# Reshaping a minibinder for a tRNA adenosine deaminase-associated protein

Our target was a tRNA adenosine deaminase-associated protein from Actinomadura, or possibly one domain of it. The site spanned a strand, the loop following it and a neighboring helix, with nonpolar patches bordered by acidic side chains.

Target sequence: MHTFAAVFARAPEGWSGAETPLDEAEDVADVADLMRGVAAETAGDPVLLLVEEDDDWFGVLRMDAMGEPRAYVSAVRDDGLGALFRPLFEDVPTGSAGGDPAVLRDLGVDPARLGDLGDRALPGDPLGALAELAGFADEFDRLRDA

We began with this 71-residue minibinder: NRLGYTEGEQREILAQLSSLMLFLWIMIQMVKIKIKKNKGISKDTTELEEELAELQEMLAEAEEMYAEVAA

Modelled complex:
Amino acid sequence: MHTFAAVFARAPEGWSGAETPLDEAEDVADVADLMRGVAAETAGDPVLLLVEEDDDWFGVLRMDAMGEPRAYVSAVRDDGLGALFRPLFEDVPTGSAGGDPAVLRDLGVDPARLGDLGDRALPGDPLGALAELAGFADEFDRLRDA
Amino acid sequence: NRLGYTEGEQREILAQLSSLMLFLWIMIQMVKIKIKKNKGISKDTTELEEELAELQEMLAEAEEMYAEVAA
Repeated sequence: MHTFAAVFARAPEGWSGAETPLDEAEDVADVADLMRGVAAETAGDPVLLLVEEDDDWFGVLRMDAMGEPRAYVSAVRDDGLGALFRPLFEDVPTGSAGGDPAVLRDLGVDPARLGDLGDRALPGDPLGALAELAGFADEFDRLRDA
Repeated sequence: NRLGYTEGEQREILAQLSSLMLFLWIMIQMVKIKIKKNKGISKDTTELEEELAELQEMLAEAEEMYAEVAA
């Protein structure tokens, strides 16, 4: 089992990112509090949390300075890391995509592209593709390839 | 810059320090969550508080280095 979780914040100086172990987060409120703190520490807007579990599913949570938080997961899961985010998608059947596929549209990730990455039939690196499209590939690669 | 780095070297070092500082800050928040959870169930927090102090010291050192490189 291999999990990846990292935050990325777009500050005035550019993007910065760091791995974010979620082992001690008990619910999505803990994650939201963390992301709000990252926004304050970096002057970041937006702040993104990118998550991935094995070759199974990925997710994006987004917090803006103005507006409500948004999220997208390629598949809703009941166990593992996915269980942490399950309450955001109560009405979505397990295994189905959940949330807002337009979550990164203003950053250059078309909703159809995001949906295609989530409905993959072949192995790939969907978070790497998102980072490249949204403009923080260097920051993402530094964390993934370390 | 005053430490003898080229602008490219300075920029790369500052980027690495920024990433390190953010990571340390996040780890500090995670340890704080563990401490709060353990106190809520009356579980010992001594080792976690020692870890927190170490992380805070590391963050302070990274912040100092960032300031020296940025000057």

All the structures and binding effects we will discuss came from computer prediction, not from the laboratory.

The binder met the target with its first helix. Binder Ser19 hydrogen-bonded to the target's strand at Gly17, and binder Leu22, Trp25, Ile26 and Met30 lay against a surface including target Ala18, Thr20, Leu34 and Val38. Farther along, binder Lys34 and Lys37 met target Glu24 and Glu26.

Every substitution was in the binder, and each variant was built on the best design so far, the incumbent.

## L22Y/M27Y

With L22Y/M27Y, predicted affinity fell sharply. Leu22 had rested against target Gly17, Ala18 and Val38, and Met27 against target Pro21. The variant could not be placed reliably; perhaps an aromatic ring was too bulky at one or both positions.

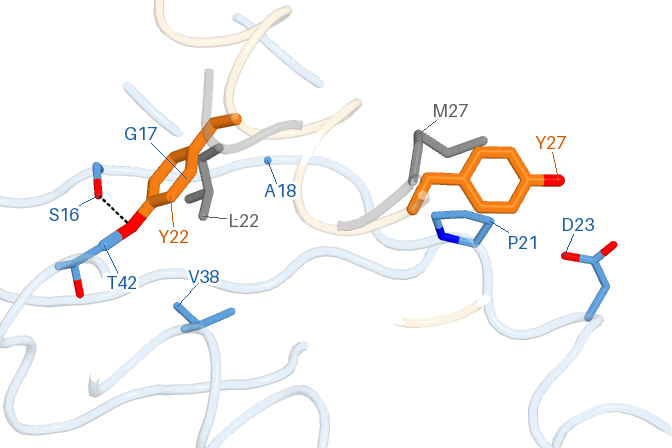
L22Y/M27Y near target Gly17, Ala18, Pro21 and Val38, with old side chains gray, new ones orange and target residues blue. Here and below, any dashes link polar atoms that lie close in one sampled model; the description keeps to bonds found in a majority of the models.

## M30W/K34R

Here M30W/K34R raised predicted binding, giving us a new incumbent. Met30 had touched only target Leu34. Tryptophan spread across target Pro21, Glu24, Ala25, Asp30 and Leu34, and hydrogen-bonded to Thr20 and the Pro21 backbone. Arg34 added a salt bridge to target Glu24. A broad ring carrying a donor plausibly suited this loop, though either substitution could have helped.

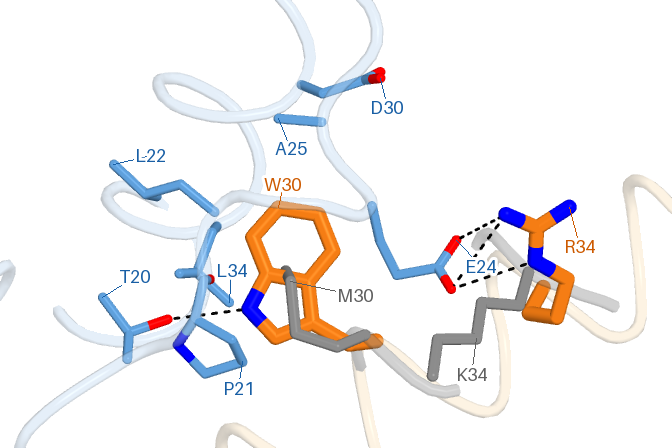
M30W/K34R beside target Thr20, Pro21, Glu24 and Leu34.

## A15Q/I26H/R34Y

The bottom line on A15Q/I26H/R34Y was much poorer predicted binding. The binder shifted pose: His26 met target Arg70, Ala71 and Gly99, Tyr34 met target Arg36 and Glu68, and Gln15 found no steady partner. Giving up both Ile26's nonpolar contacts and Arg34's salt bridge may have unseated it.

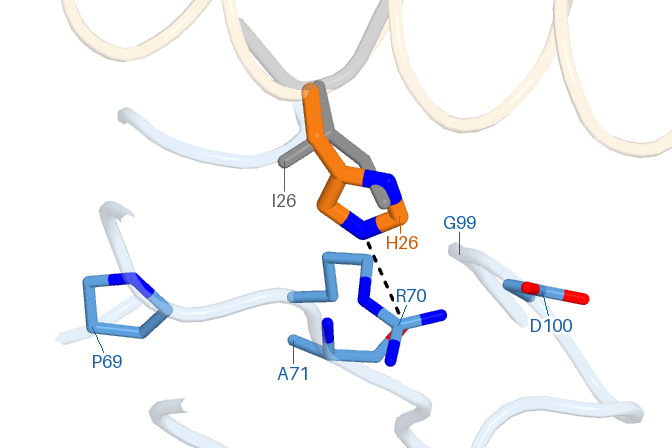
I26H near target Arg70, Ala71 and Gly99, with the old binder laid onto the new pose.

## L22S/F23R/W25R/R34N

Next to the incumbent, L22S/F23R/W25R/R34N was predicted to bind far worse. No dependable pose emerged. Leu22 and Trp25 had both covered target Val38, and Arg34 had paired with target Glu24, so the variant probably sacrificed nonpolar cover and charge pairing together.

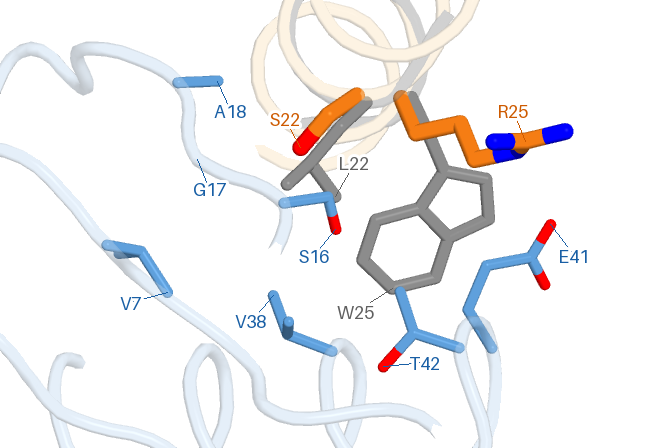
L22S and W25R near target Ala18, Val38 and Glu41, with the variant laid onto the earlier pose.

## I26M/R34K/K37Q

Under I26M/R34K/K37Q, computed affinity moved upward, and we carried all three forward. Flexible Met26 kept isoleucine's contacts with target Val7, Thr20 and Leu34 while also reaching Ala18 and Val38. Lys34 preserved the bridge to target Glu24, and Gln37 exchanged a salt bridge with target Glu26 for a hydrogen bond. The wider nonpolar contact may have contributed.

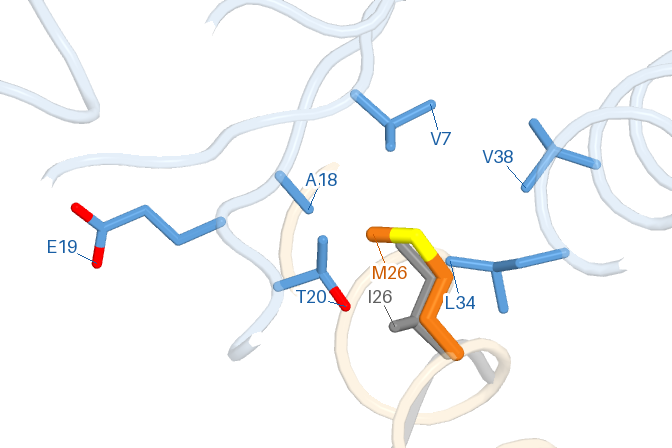
I26M among target Val7, Ala18, Thr20, Leu34 and Val38.

## E12D/M26D

When the binder took on E12D/M26D, its predicted affinity dropped steeply, and its placement became uncertain. Aspartate shortened the side chain that had paired with target Arg142. At position 26 it put a charge where methionine had met a largely nonpolar patch, probably a costly place to shed water.

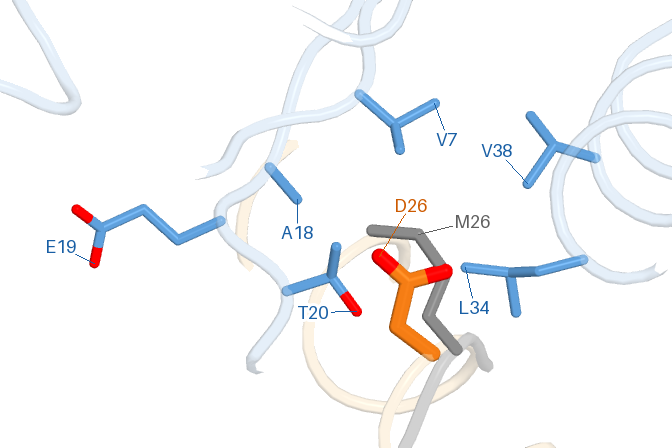
M26D near target Val7, Leu34 and Val38, with the variant laid onto the earlier pose.

## E12R/A15V/Q16L/F23M

Here E12R/A15V/Q16L/F23M greatly lowered modelled binding. Reversing the charge at position 12 removed the bridge to target Arg142. Val15 touched target Glu13, Leu16 had no lasting partner, and Met23 only grazed target Ala18. Binder Met26 also lost target Ala18 and Val38, suggesting a disturbance well along the helix.

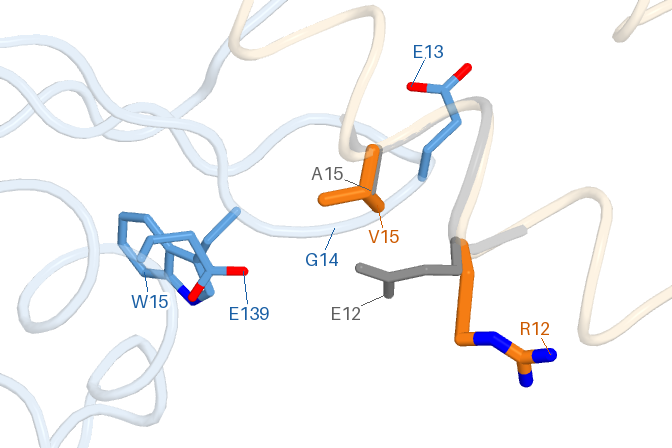
A15V and E12R near target Glu13, Trp15 and Glu139, with the old binder laid onto the new pose.

## E12K/F23K/M26L

For E12K/F23K/M26L, the prediction was much weaker binding. Lys12 forfeited the bridge to target Arg142, while Lys23 stayed peripheral. Leu26 retained target Val7, Thr20 and Leu34 but missed Ala18 and Val38. Binder Met27 also left target Pro21, so the cost may have been shared.

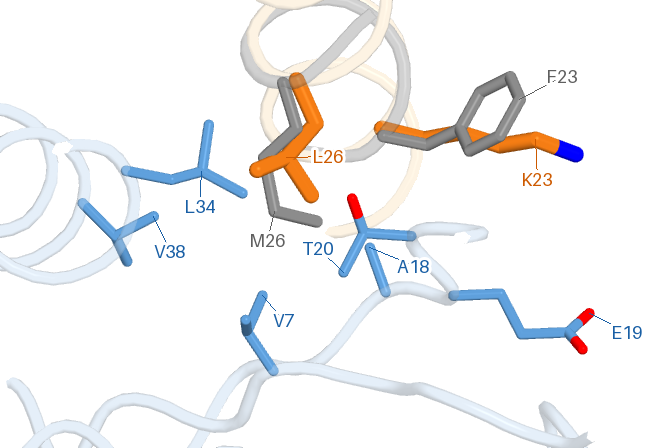
M26L and F23K near target Val7, Ala18, Thr20 and Leu34.

## A15M/L22Q/M26R/Q37G

Compared with the incumbent, A15M/L22Q/M26R/Q37G bound far worse in the prediction, without settling into a credible pose. Polar side chains replaced Leu22 and Met26, which had shared target Ala18 and Val38. Glycine removed Gln37's hydrogen bond to target Glu26 and may also have loosened the helix.

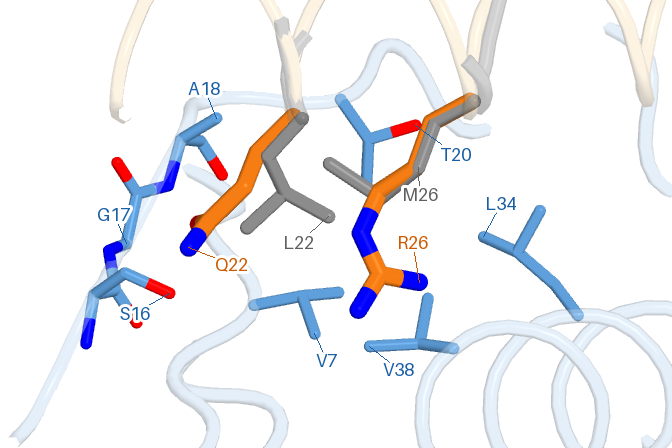
M26R and L22Q near target Ala18, Leu34 and Val38, with the variant laid onto the earlier pose.

## S19G/F23Y/W30Y

Under S19G/F23Y/W30Y, expected affinity moved far downward, and the pose was unresolved. Glycine lacked the hydroxyl that Ser19 had offered target Gly17. Tyrosine could donate a hydrogen bond, but perhaps not with the geometry that let Trp30 reach target Thr20 and Pro21.

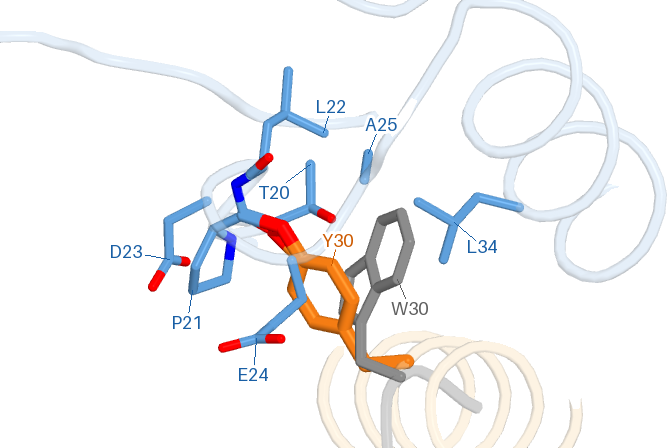
W30Y beside target Thr20, Pro21, Glu24 and Leu34.

## L22M/M26R

Modified by L22M/M26R, the binder lost much of its predicted affinity and had no trustworthy placement. Methionine kept position 22 nonpolar, but arginine brought charge to the patch around target Val7, Leu34 and Val38. That seemed the likelier problem, despite the acidic residues nearby.

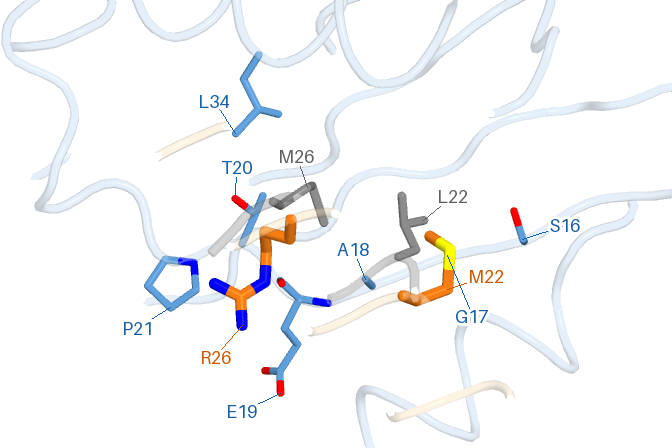
M26R and L22M near target Gly17, Ala18, Thr20 and Leu34.

## W25T/M26I/K36R/Q37K

Here W25T/M26I/K36R/Q37K strengthened predicted binding, and this variant became the incumbent. Thr25 still touched target Val38 and Glu41, although tryptophan's hydrogen bond to Glu41 was gone. Ile26 kept methionine's partners except Val38.

Arg36 formed a salt bridge with target Asp33, where lysine had made no steady contact, and Lys37 bridged to target Glu26 and Asp30. This pairing with the acidic edge may have outweighed the lost contacts, but we could not credit any one substitution.

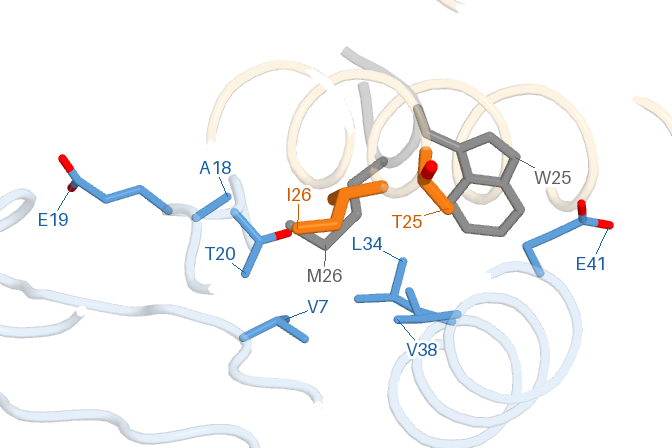
M26I and W25T near target Val7, Leu34, Val38 and Glu41.

## A15Y/K34R

The upshot of A15Y/K34R was essentially unchanged predicted binding, so the incumbent stayed. Tyr15 leaned against target Arg142, which alanine had only brushed, without evident benefit. Arg34 made the same bridge to target Glu24 as lysine, suggesting that either positive side chain could serve.

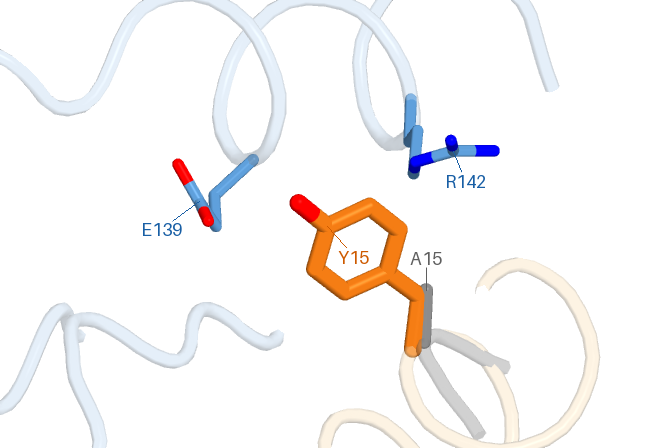
A15Y beside target Glu139 and Arg142.

## I26L/W30F

Next to the incumbent, I26L/W30F was predicted to bind worse. Leu26 kept isoleucine's partners and added target Val38. Phe30 retained target Glu24, Ala25 and Leu34 but lost Pro21 and Asp30 and, having no donor, the hydrogen bonds to the loop. The contacts pointed toward position 30 as the cost.

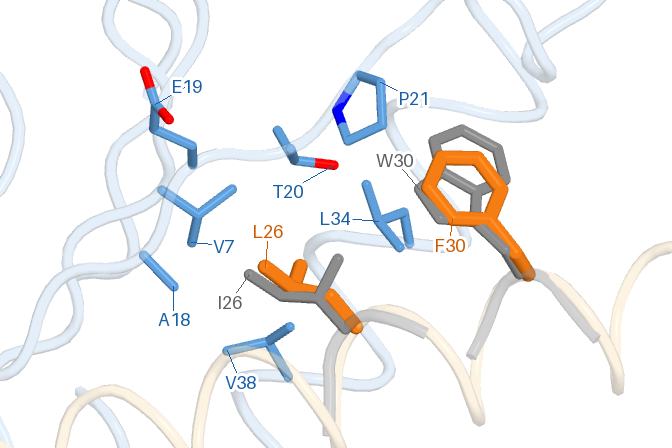
W30F and I26L near target Val7, Thr20, Pro21 and Leu34.

## E12I/I26F/K34E

Under E12I/I26F/K34E, computed affinity sank a long way. The bridges to target Arg142 and Glu24 disappeared, and binder Glu34 brought negative charge toward an acidic loop. Phe26 reached target Val38 but lost Val7 and Ala18. Binder Trp30 lost its hydrogen bonds, possibly displaced by the neighboring ring.

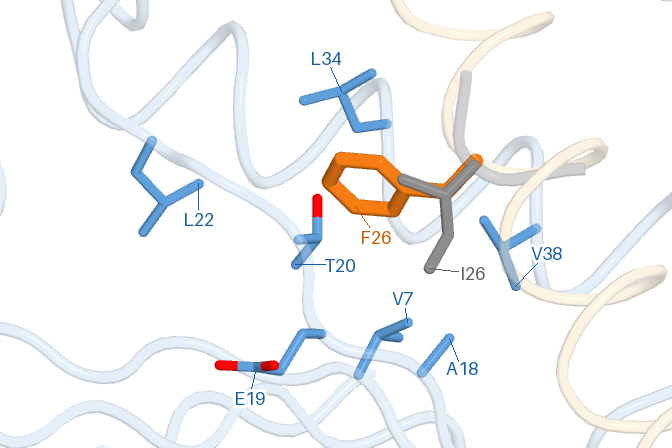
I26F among target Val7, Ala18, Thr20, Leu34 and Val38.

## L22M/I26T/K34I

With L22M/I26T/K34I, predicted affinity declined. Met22 gained target Val7, Phe8 and Val38, but the smaller, polar Thr26 kept only Val7. Ile34 touched target Glu24 without pairing charges, and binder Ser19 lost its hydrogen bond. Extra contact at one position apparently could not repay these losses.

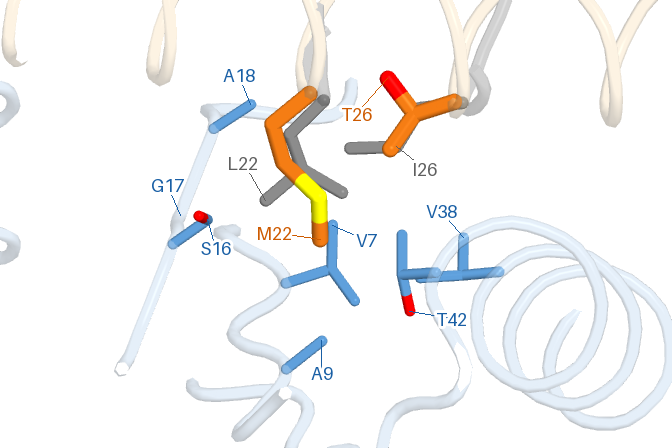
L22M and I26T near target Val7, Ser16, Ala18 and Val38.

## E12W/S19Q/L22R/T25W

Here E12W/S19Q/L22R/T25W cut modelled binding severely. Trp12 lost the bridge to target Arg142, and Gln19 bonded to that residue's backbone instead of Gly17's. Arg22 only skimmed the strand where leucine had nestled, while Trp25 gained no partners over threonine. The helix had probably lost its seat on the strand.

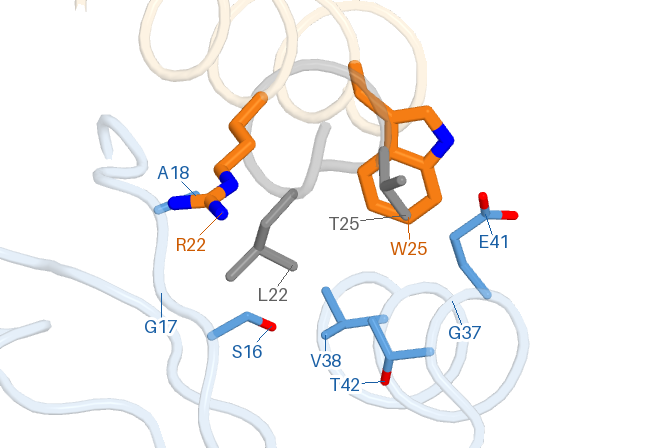
L22R and T25W near target Gly17, Ala18, Val38 and Glu41.

## L22K/F23K/W30F

The net prediction for L22K/F23K/W30F was far poorer binding. Lys22 left the strand to pair with target Glu139, uncomfortably close to the positive Arg142, and Lys23 found no stable contact. Phe30 again lacked the loop hydrogen bonds, while binder Glu12 and Ser19 lost their partners. The new salt bridge evidently did not compensate.

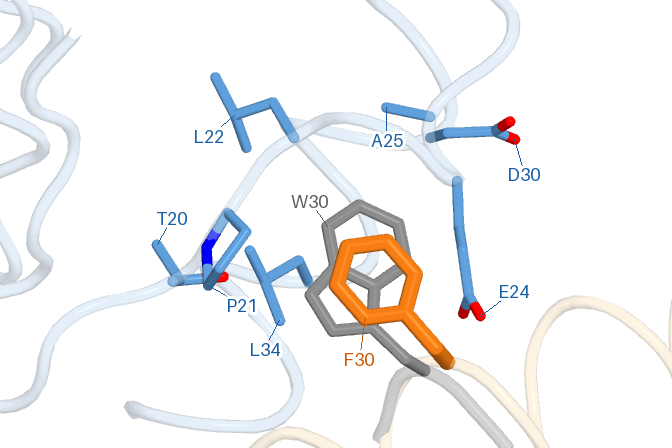
W30F beside target Thr20, Pro21, Glu24 and Leu34.

## E12F/S19A/L22T

Against the incumbent, E12F/S19A/L22T was expected to bind less well. Thr22 stayed on target Gly17 and Ala18 and hydrogen-bonded to Ser16. However, Phe12 could not bridge to target Arg142, and Ala19 lacked the hydroxyl for Gly17, losses that may have outweighed the new bond.

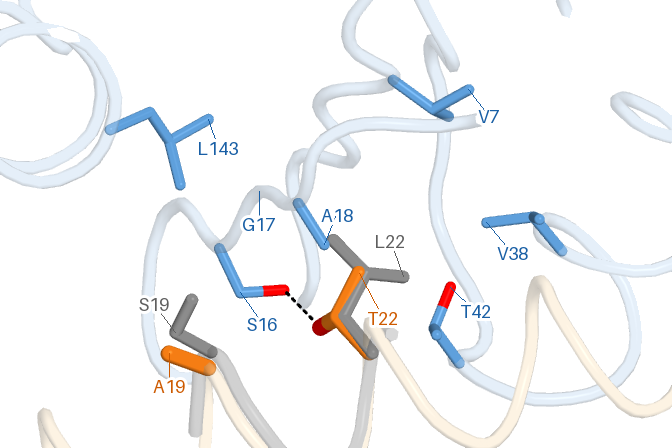
L22T and S19A near target Ser16, Gly17, Ala18 and Val38.

## The overall best design

The best design was the W25T/M26I/K36R/Q37K variant, with a confidently modelled interface and far better predicted binding than the start. Because positions 26, 34 and 37 had returned to their original residues, its net changes were W25T/M30W/K36R.

Final sequence: NRLGYTEGEQREILAQLSSLMLFLTIMIQWVKIKIRKNKGISKDTTELEEELAELQEMLAEAEEMYAEVAA

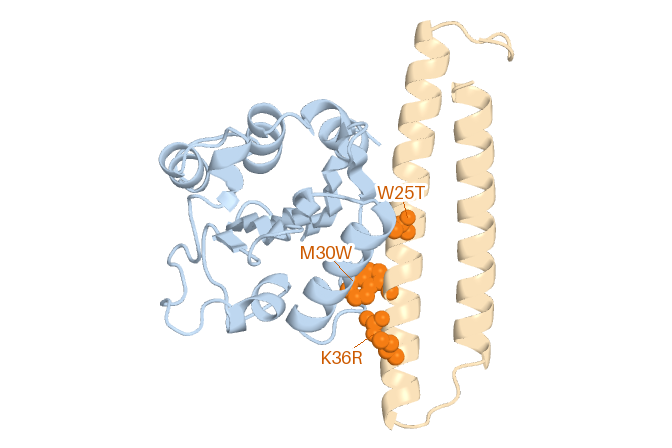
The final complex, with the target pale blue, the binder pale orange and side chains that differ from the start as orange spheres.

## What this target wants

Substitutions always came in groups, so our preferences for individual positions were inferences. The predictions favored a helix with a nonpolar middle: leucine at binder position 22 against the target's strand, and isoleucine or methionine at 26 against target Val7, Thr20 and Leu34. At 30 they favored tryptophan, which both covered the loop and hydrogen-bonded to it. Threonine sufficed at 25.

Around that middle, they favored Glu12 opposite target Arg142 and Ser19 on the Gly17 backbone. The acidic edge suited positive side chains: lysine or arginine at 34 for target Glu24, Arg36 for target Asp33, and Lys37 for target Glu26 and Asp30, although glutamine at 37 also appeared in an improved variant.

The predictions argued against charged, polar or aromatic residues at 22 and 26, smaller rings at 30, and giving up the acid at 12, the hydroxyl at 19 or the positive charge at 34.